Student: The target is a DUF1488 domain-containing protein from Paraburkholderia, possibly just one domain of it. Its sequence is MLINFPSGPAFWTTNRTIAFAAFVDGVEVICELSLEAIEEHFGASRSRRDSMIAAFDRHRSRIEAVAQRVIPQRLAAGRCPLFSRDFY

The starting design, an 80-residue minibinder, is MSLEELVDKLFDENYDRFVEAAKNGDTALAQIIFWRIRRELEKRGLKYVPPPHDPNELDEKGMIKSYFEYRKLLREAASQ

The two are predicted to dock like this:
């Protein structure tokens, strides 16, 4: 399984997540990181969109490394949710 | 193919999936679809054109309308 993350924007969503793209064996996957995870691990307020996006961008490499570990076990229907527990 | 034809092709290919996203209120998918379209056009030299609206603020009809508005904006940019 070959996983890579294109450079690109992070997207605020109505799912209380920030979405970002991955490619898994060349197929696009939607990763969604919970706002709780960002608040708990990266010190951003969940009520502030700009704070959350900035925290995501600042910690993107770590978030992508976690996603790379989790995708093989959690990918379903082109989506991979990430939670606070994935960052311990 | 011309850049204008590529815009039309990309929007035709993604329409059904975008309508599904709009019906489900799936702003993650909607935004990824627009980013995917933009990424392909930018590979061909088109300058960045932002989407006209934040899909998190739109209902189903607004999201579908924004799809055609964005196609128009990208097609106009492609003709320049």
């Amino acid at each position: 399984m070959l996983i890579n993350f294109p450079s690109g924007p992070a997207f605020w969503t109505t799912n209380r997540t920030i979405a970002f793209a991955a490619f898994v064996d060349g197929v696009e996957v939607i990763c969604e990181l919970s706002l709780e995870a960002i608040e708990e691990h990266f010190g951003a307020s969940r009520s502030r969109r700009d704070s959350m996006i900035a925290a995501f961008d600042r910690h993107r490499s770590r978030i992508e490394a976690v996603a790379q570990r989790v995708i093989p076990q959690r990918l379903a229907a082109g989506r991979c949710p990430l939670f606070s527990r994935d960052f311990y | 193919m011309s850049l204008e034809e590529l815009v039309d092709k990309l929007f035709d290919e993604n329409y059904d999936r975008f309508v599904e996203a709009a019906k489900n209120g799936d702003t993650a998918l909607a935004q990824i679809i627009f980013w995917r379209i933009r990424r392909e056009l930018e590979k061909r030299g088109l300058k960045y054109v932002p989407p006209p609206h934040d899909p998190n603020e739109l209902d189903e009809k607004g999201m579908i309308k924004s799809y055609f508005e964005y196609r128009k904006l990208l097609r106009e940019a492609a003709s320049q």

Where do they meet?

Tutor: Every structure and outcome here is a computed prediction, and none comes from a binding experiment. The site lies mostly on the target's strands, including F11, W12, T13, A21, F23 and I30, flanked by loop residues such as P6, P9 and T14 and by charged E28, R49 and R79. The binder lays its second helix across this surface, with loops adding polar contacts. Each round changes one binder residue and is compared with the reference, the best design so far.

Student: What happens with D26→Q?

Tutor: It gives a large predicted loss. Binder D26, in the loop before helix 2, forms a salt bridge with target R79. Glutamine can hydrogen-bond but has no charge, and the variant cannot be placed confidently on the target. That suggests the charge pairing matters.

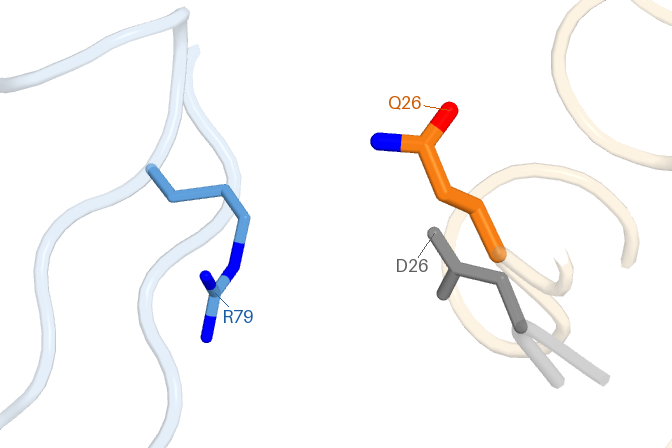
D26→Q beside target R79, with the old side chain gray, the new one orange and target residues blue. Only one of the repeated predictions is pictured each time, with dashes for its possible hydrogen bonds; the text counts only contacts that most of the models share.

Student: And D54→N, in the loop after that helix?

Tutor: Predicted affinity is far lower. Binder D54 makes a salt bridge with target R49. Asparagine has nearly the same shape, yet no reliable binding mode emerges, so a neutral look-alike seems insufficient opposite this arginine.

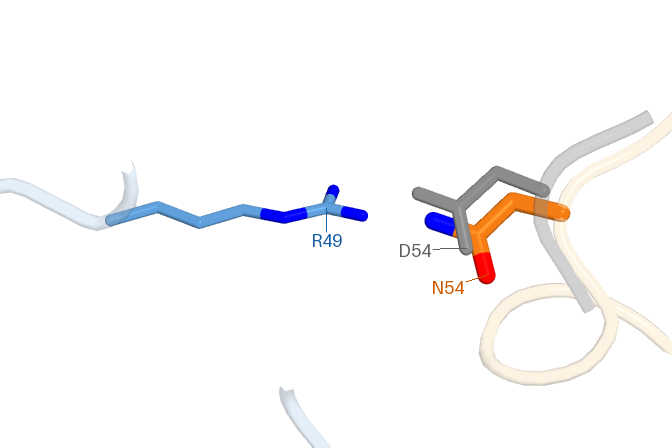
D54→N beside target R49.

Student: What does T27→W do?

Tutor: The predicted effect is strongly negative. Binder T27, at the start of helix 2, hydrogen-bonds to the backbone of target T14. Tryptophan replaces a small hydroxyl-bearing side chain with a bulky ring system, which probably cannot reproduce that close approach. The variant's position on the target is uncertain.

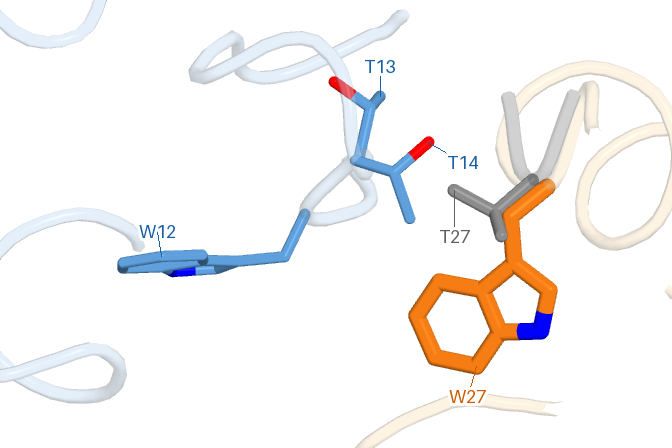
T27→W near target W12, T13 and T14.

Student: How about Q31→L, a turn further along?

Tutor: That is expected to be a weaker binder. Q31 lies against target F11 and hydrogen-bonds to the backbone of target W12. Leucine could suit the aromatic neighbor but has no polar group for the backbone, which may be why no convincing complex is predicted.

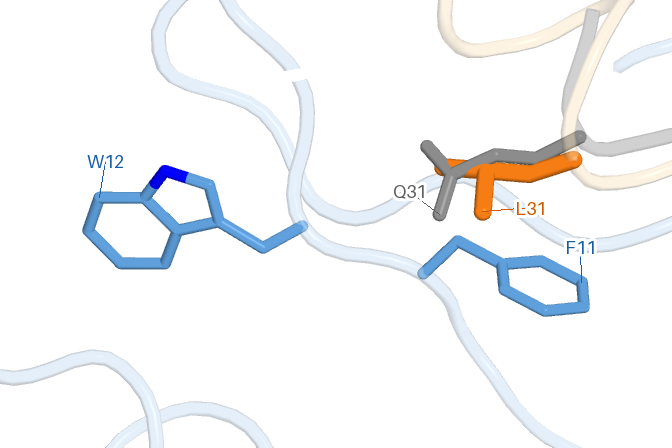
Q31→L near target F11 and W12.

Student: What if we take D54→E?

Tutor: The result is a large predicted loss. Glutamate keeps the charge that pairs with target R49, but reaches one carbon further, and the binder has no dependable placement. Together with the asparagine result, this implies that the position needs both aspartate's charge and its short length.

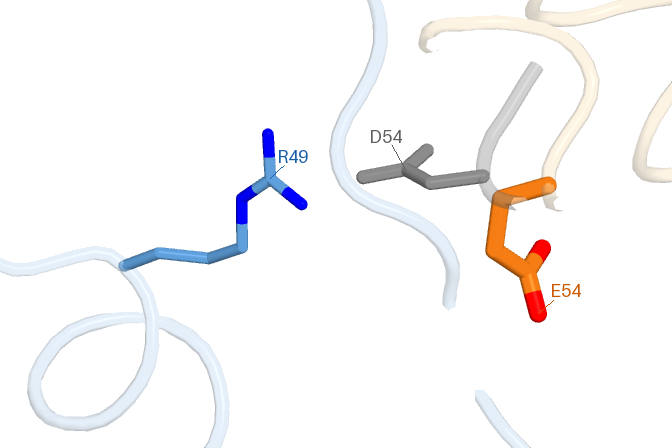
D54→E beside target R49.

Student: What comes of K72→E, in helix 3?

Tutor: A predicted gain, and the substitution enters the reference. Neither the lysine nor the glutamate touches the target consistently, so contacts don't explain it. Reversing the charge might help the binder's own fold or its overall electrostatics, but that is conjecture.

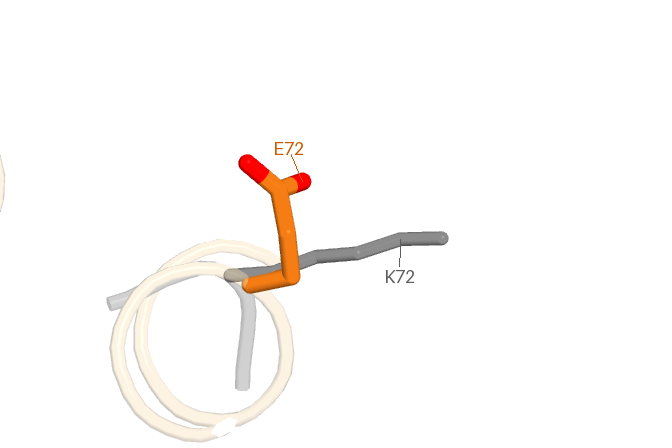
K72→E, with no target residue close enough to draw.

Student: How does D54→N fare with E72 present?

Tutor: Predicted affinity is again far lower. The aspartate's salt bridge to target R49 is given up, and the variant has no trustworthy fit. An added negative charge elsewhere on the binder apparently cannot replace this local one.

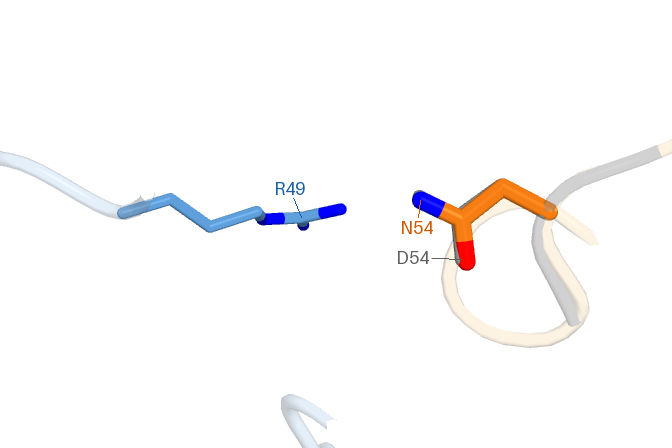
D54→N beside target R49, with the variant laid onto the earlier design's pose.

Student: And its neighbor, H53→F?

Tutor: The predicted effect is positive, so F53 joins E72 in the reference. Neither ring has a lasting contact with the target, although binder A28 now rests against target E32. Perhaps the more hydrophobic phenylalanine steadies the loop carrying D54, but the contacts don't establish that.

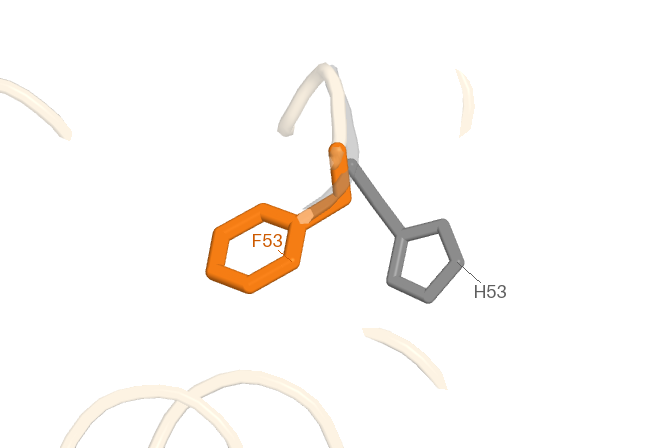
H53→F, with no target residue near enough to show.

Student: What about K9→L, in helix 1?

Tutor: It is expected to be a much weaker binder. Position 9 has no regular target contact with either side chain. Elsewhere, though, binder I32 loses target A21, and binder W35 loses target F23, which it reaches in the reference. Replacing a charged residue with a greasy one may alter how the helices sit together.

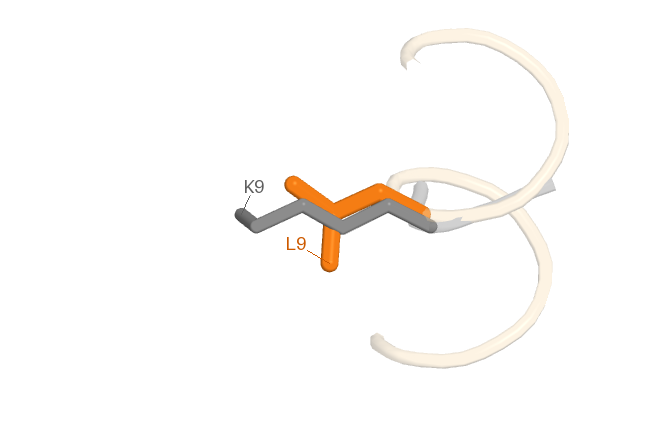
K9→L, with no target residue within drawing range.

Student: Where does A77→S leave us?

Tutor: With a large predicted loss. This position, late in helix 3, makes no sustained target contact before or after, yet binder A28 parts from target E32 and binder W35 from target F23. Serine favors helices less than alanine does, so an indirect structural effect is plausible.

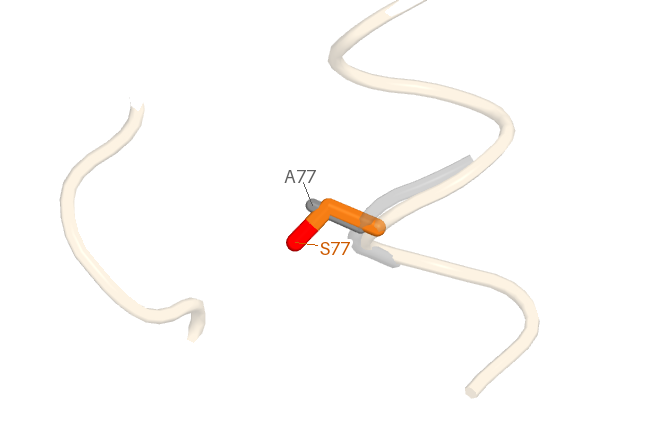
A77→S, with no target residue close enough to draw.

Student: What is the effect of V49→I?

Tutor: Predicted affinity is essentially unchanged, and the reference keeps valine. Both are branched hydrophobic residues, and neither engages the target steadily from this binder loop. The extra carbon seems tolerated without adding anything.

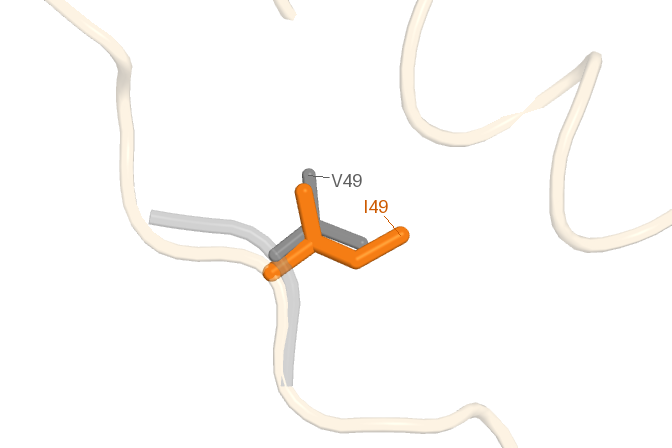
V49→I, with no target residue near enough to show.

Student: And R44→E, toward the end of helix 2?

Tutor: Predicted affinity drops sharply. Binder R44 has no persistent target contact, yet with glutamate the complex cannot be modelled with confidence. The contacts offer no explanation. Given K72→E, the effect of turning a positive residue negative evidently depends on where it sits.

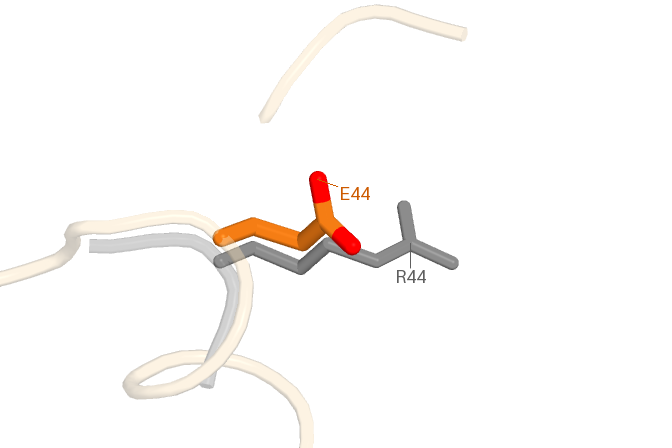
R44→E, with no target residue within drawing range.

Student: What does T27→H give?

Tutor: A large predicted loss. In this reference, binder T27 nestles against target T14 and hydrogen-bonds to both the residue and its backbone. Histidine can form hydrogen bonds too, but yields no well-defined complex. As with tryptophan, a ring probably has the wrong size and geometry for a spot that suits threonine.

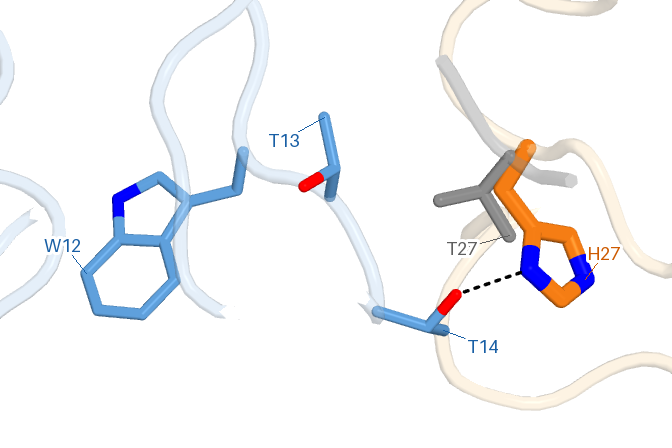
T27→H near target W12, T13 and T14.

Student: How does W35→Y, in the middle of helix 2, turn out?

Tutor: The predicted effect is strongly negative. Binder W35 spans target P6, P9, F11, A21 and F23. Tyrosine keeps P9 and F11, touches G8 and hydrogen-bonds to the backbone of S7, but gives up P6, A21 and F23. Binder I32 also loses target A21, and binder A28 loses target E32. The new hydrogen bond seems poor compensation for tryptophan's broad nonpolar coverage.

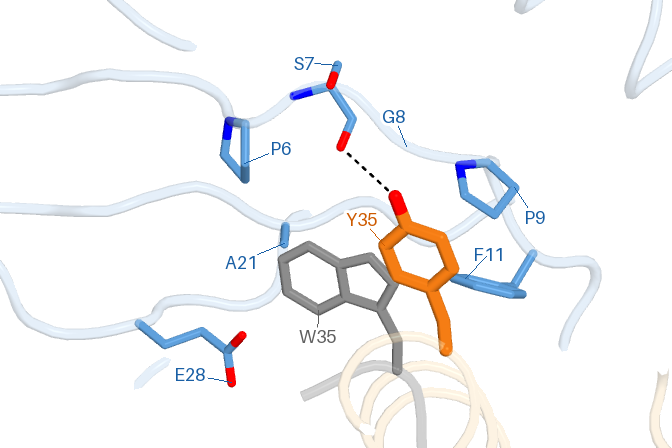
W35→Y among target P6, S7, G8, P9, F11, A21 and E28.

Student: What about I32→L?

Tutor: That variant is expected to bind more weakly. Binder I32, in helix 2, sits among target F11, A21 and I30. Leucine keeps A21 and I30 but trades F11 for target E28, while binder A28 loses target E32. Moving the side chain's branch appears to swap a good hydrophobic partner for a less suitable charged one.

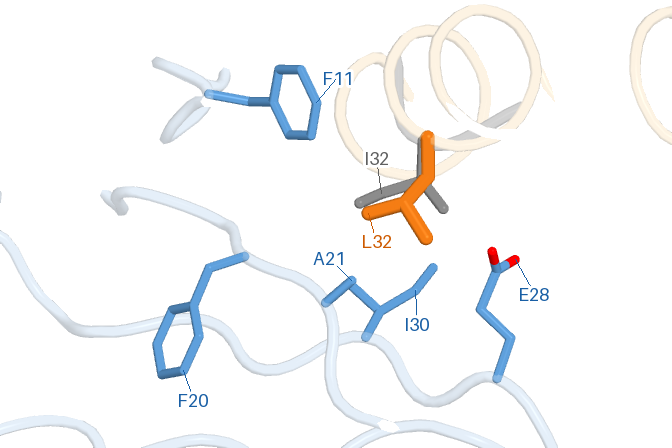
I32→L near target F11, A21, E28 and I30.

Student: And I32→F?

Tutor: Predicted affinity is lower here too. Phenylalanine likewise contacts target A21, E28 and I30 without F11, and binder A28 again leaves target E32. Since an equal-sized and a larger hydrophobic residue behave alike, isoleucine's shape probably matters more than bulk.

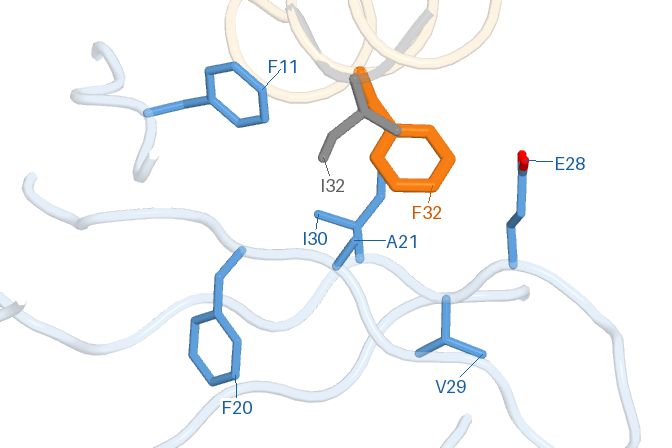
I32→F near target F11, A21, E28 and I30.

Student: What happens with A28→G?

Tutor: It brings a large predicted loss. Binder A28, early in helix 2, fits against target T13 and E32, whereas glycine only grazes target T13 and A19. Binder W35 shifts from target F23 to G8, and a new salt bridge between binder R17 and target E28 doesn't compensate. Removing the methyl group likely costs both packing and helix stability.

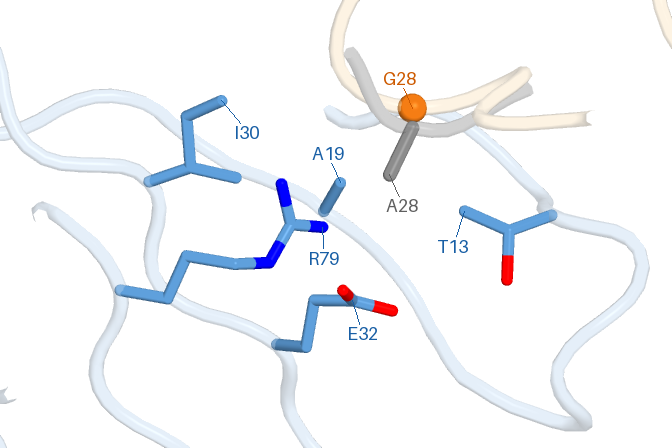
A28→G near target T13, A19, I30, E32 and R79.

Student: How does R17→Q, in helix 1, compare?

Tutor: It is expected to be a stronger binder, and Q17 is carried forward with F53 and E72. Neither side chain holds a steady target contact, so the cause is unclear. Binder A28 even loses target E32, suggesting that this particular contact is dispensable.

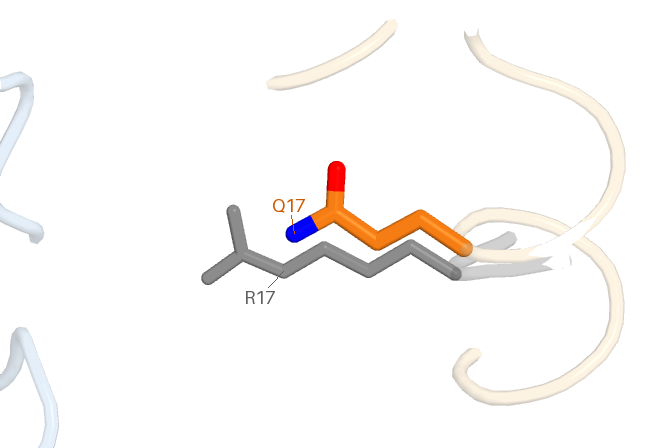
R17→Q, with no target residue close enough to draw.

Student: And R38→M?

Tutor: The predicted effect is negative. Binder R38, in helix 2, only brushes target P9 and F11, and methionine keeps no regular contact. Binder T27 gains packing with target T14, and binder I32 with target F20. However, binder W35 picks up target G8 while losing P6, A21 and F23. The arginine may help keep that tryptophan seated.

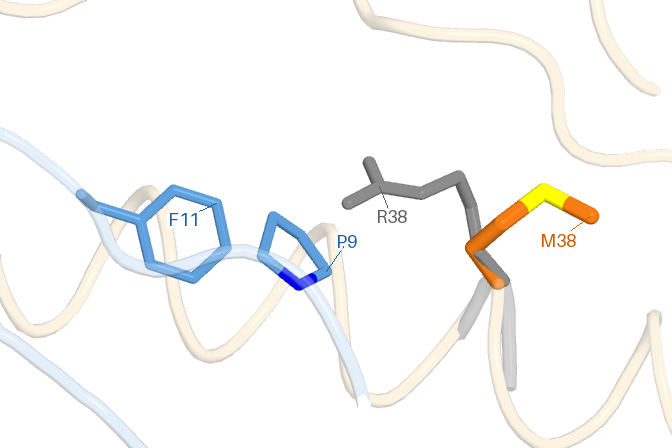
R38→M near target P9 and F11.

Student: Which design comes out best overall?

Tutor: The one combining R17→Q/H53→F/K72→E. Its predicted affinity is far higher than the starting design's, and its interface is modelled with confidence. Its sequence is MSLEELVDKLFDENYDQFVEAAKNGDTALAQIIFWRIRRELEKRGLKYVPPPFDPNELDEKGMIKSYFEYRELLREAASQ

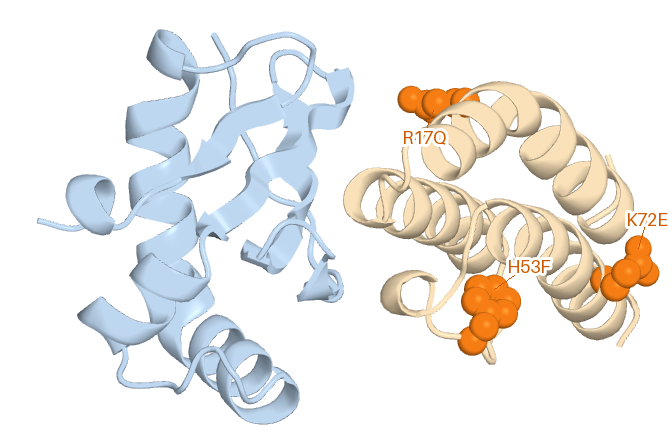
The final complex, with the target pale blue, the binder pale orange and the side chains that differ from the start as orange spheres.

Student: So what does this target want from a binder?

Tutor: The predictions favor a helix with closely fitted hydrophobic side chains: tryptophan at binder position 35 covering target P6, P9, F11, A21 and F23, isoleucine at 32 reaching target F11, A21 and I30, and alanine rather than glycine at 28. Around these, they favor threonine at 27 and glutamine at 31 for hydrogen bonds to the target's backbone, and aspartates at 26 and 54 opposite target R79 and R49.

Binder L29 on target I30, R36 paired with target E28, R39 on target F23, and N56 along target W12 to T14 also contribute contacts, though no round tests them.

The predictions argue against neutralizing either aspartate, lengthening the one at 54, putting a ring at 27, removing the polar group at 31, or reshaping 32 and 35. Positions with little or no contact need care too, since the changes at 9, 38, 44 and 77 are predicted losses. Yet all the predicted gains, Q17, F53 and E72, also lie outside the direct contacts, so the favored approach is to preserve the binding face and tune the scaffold around it.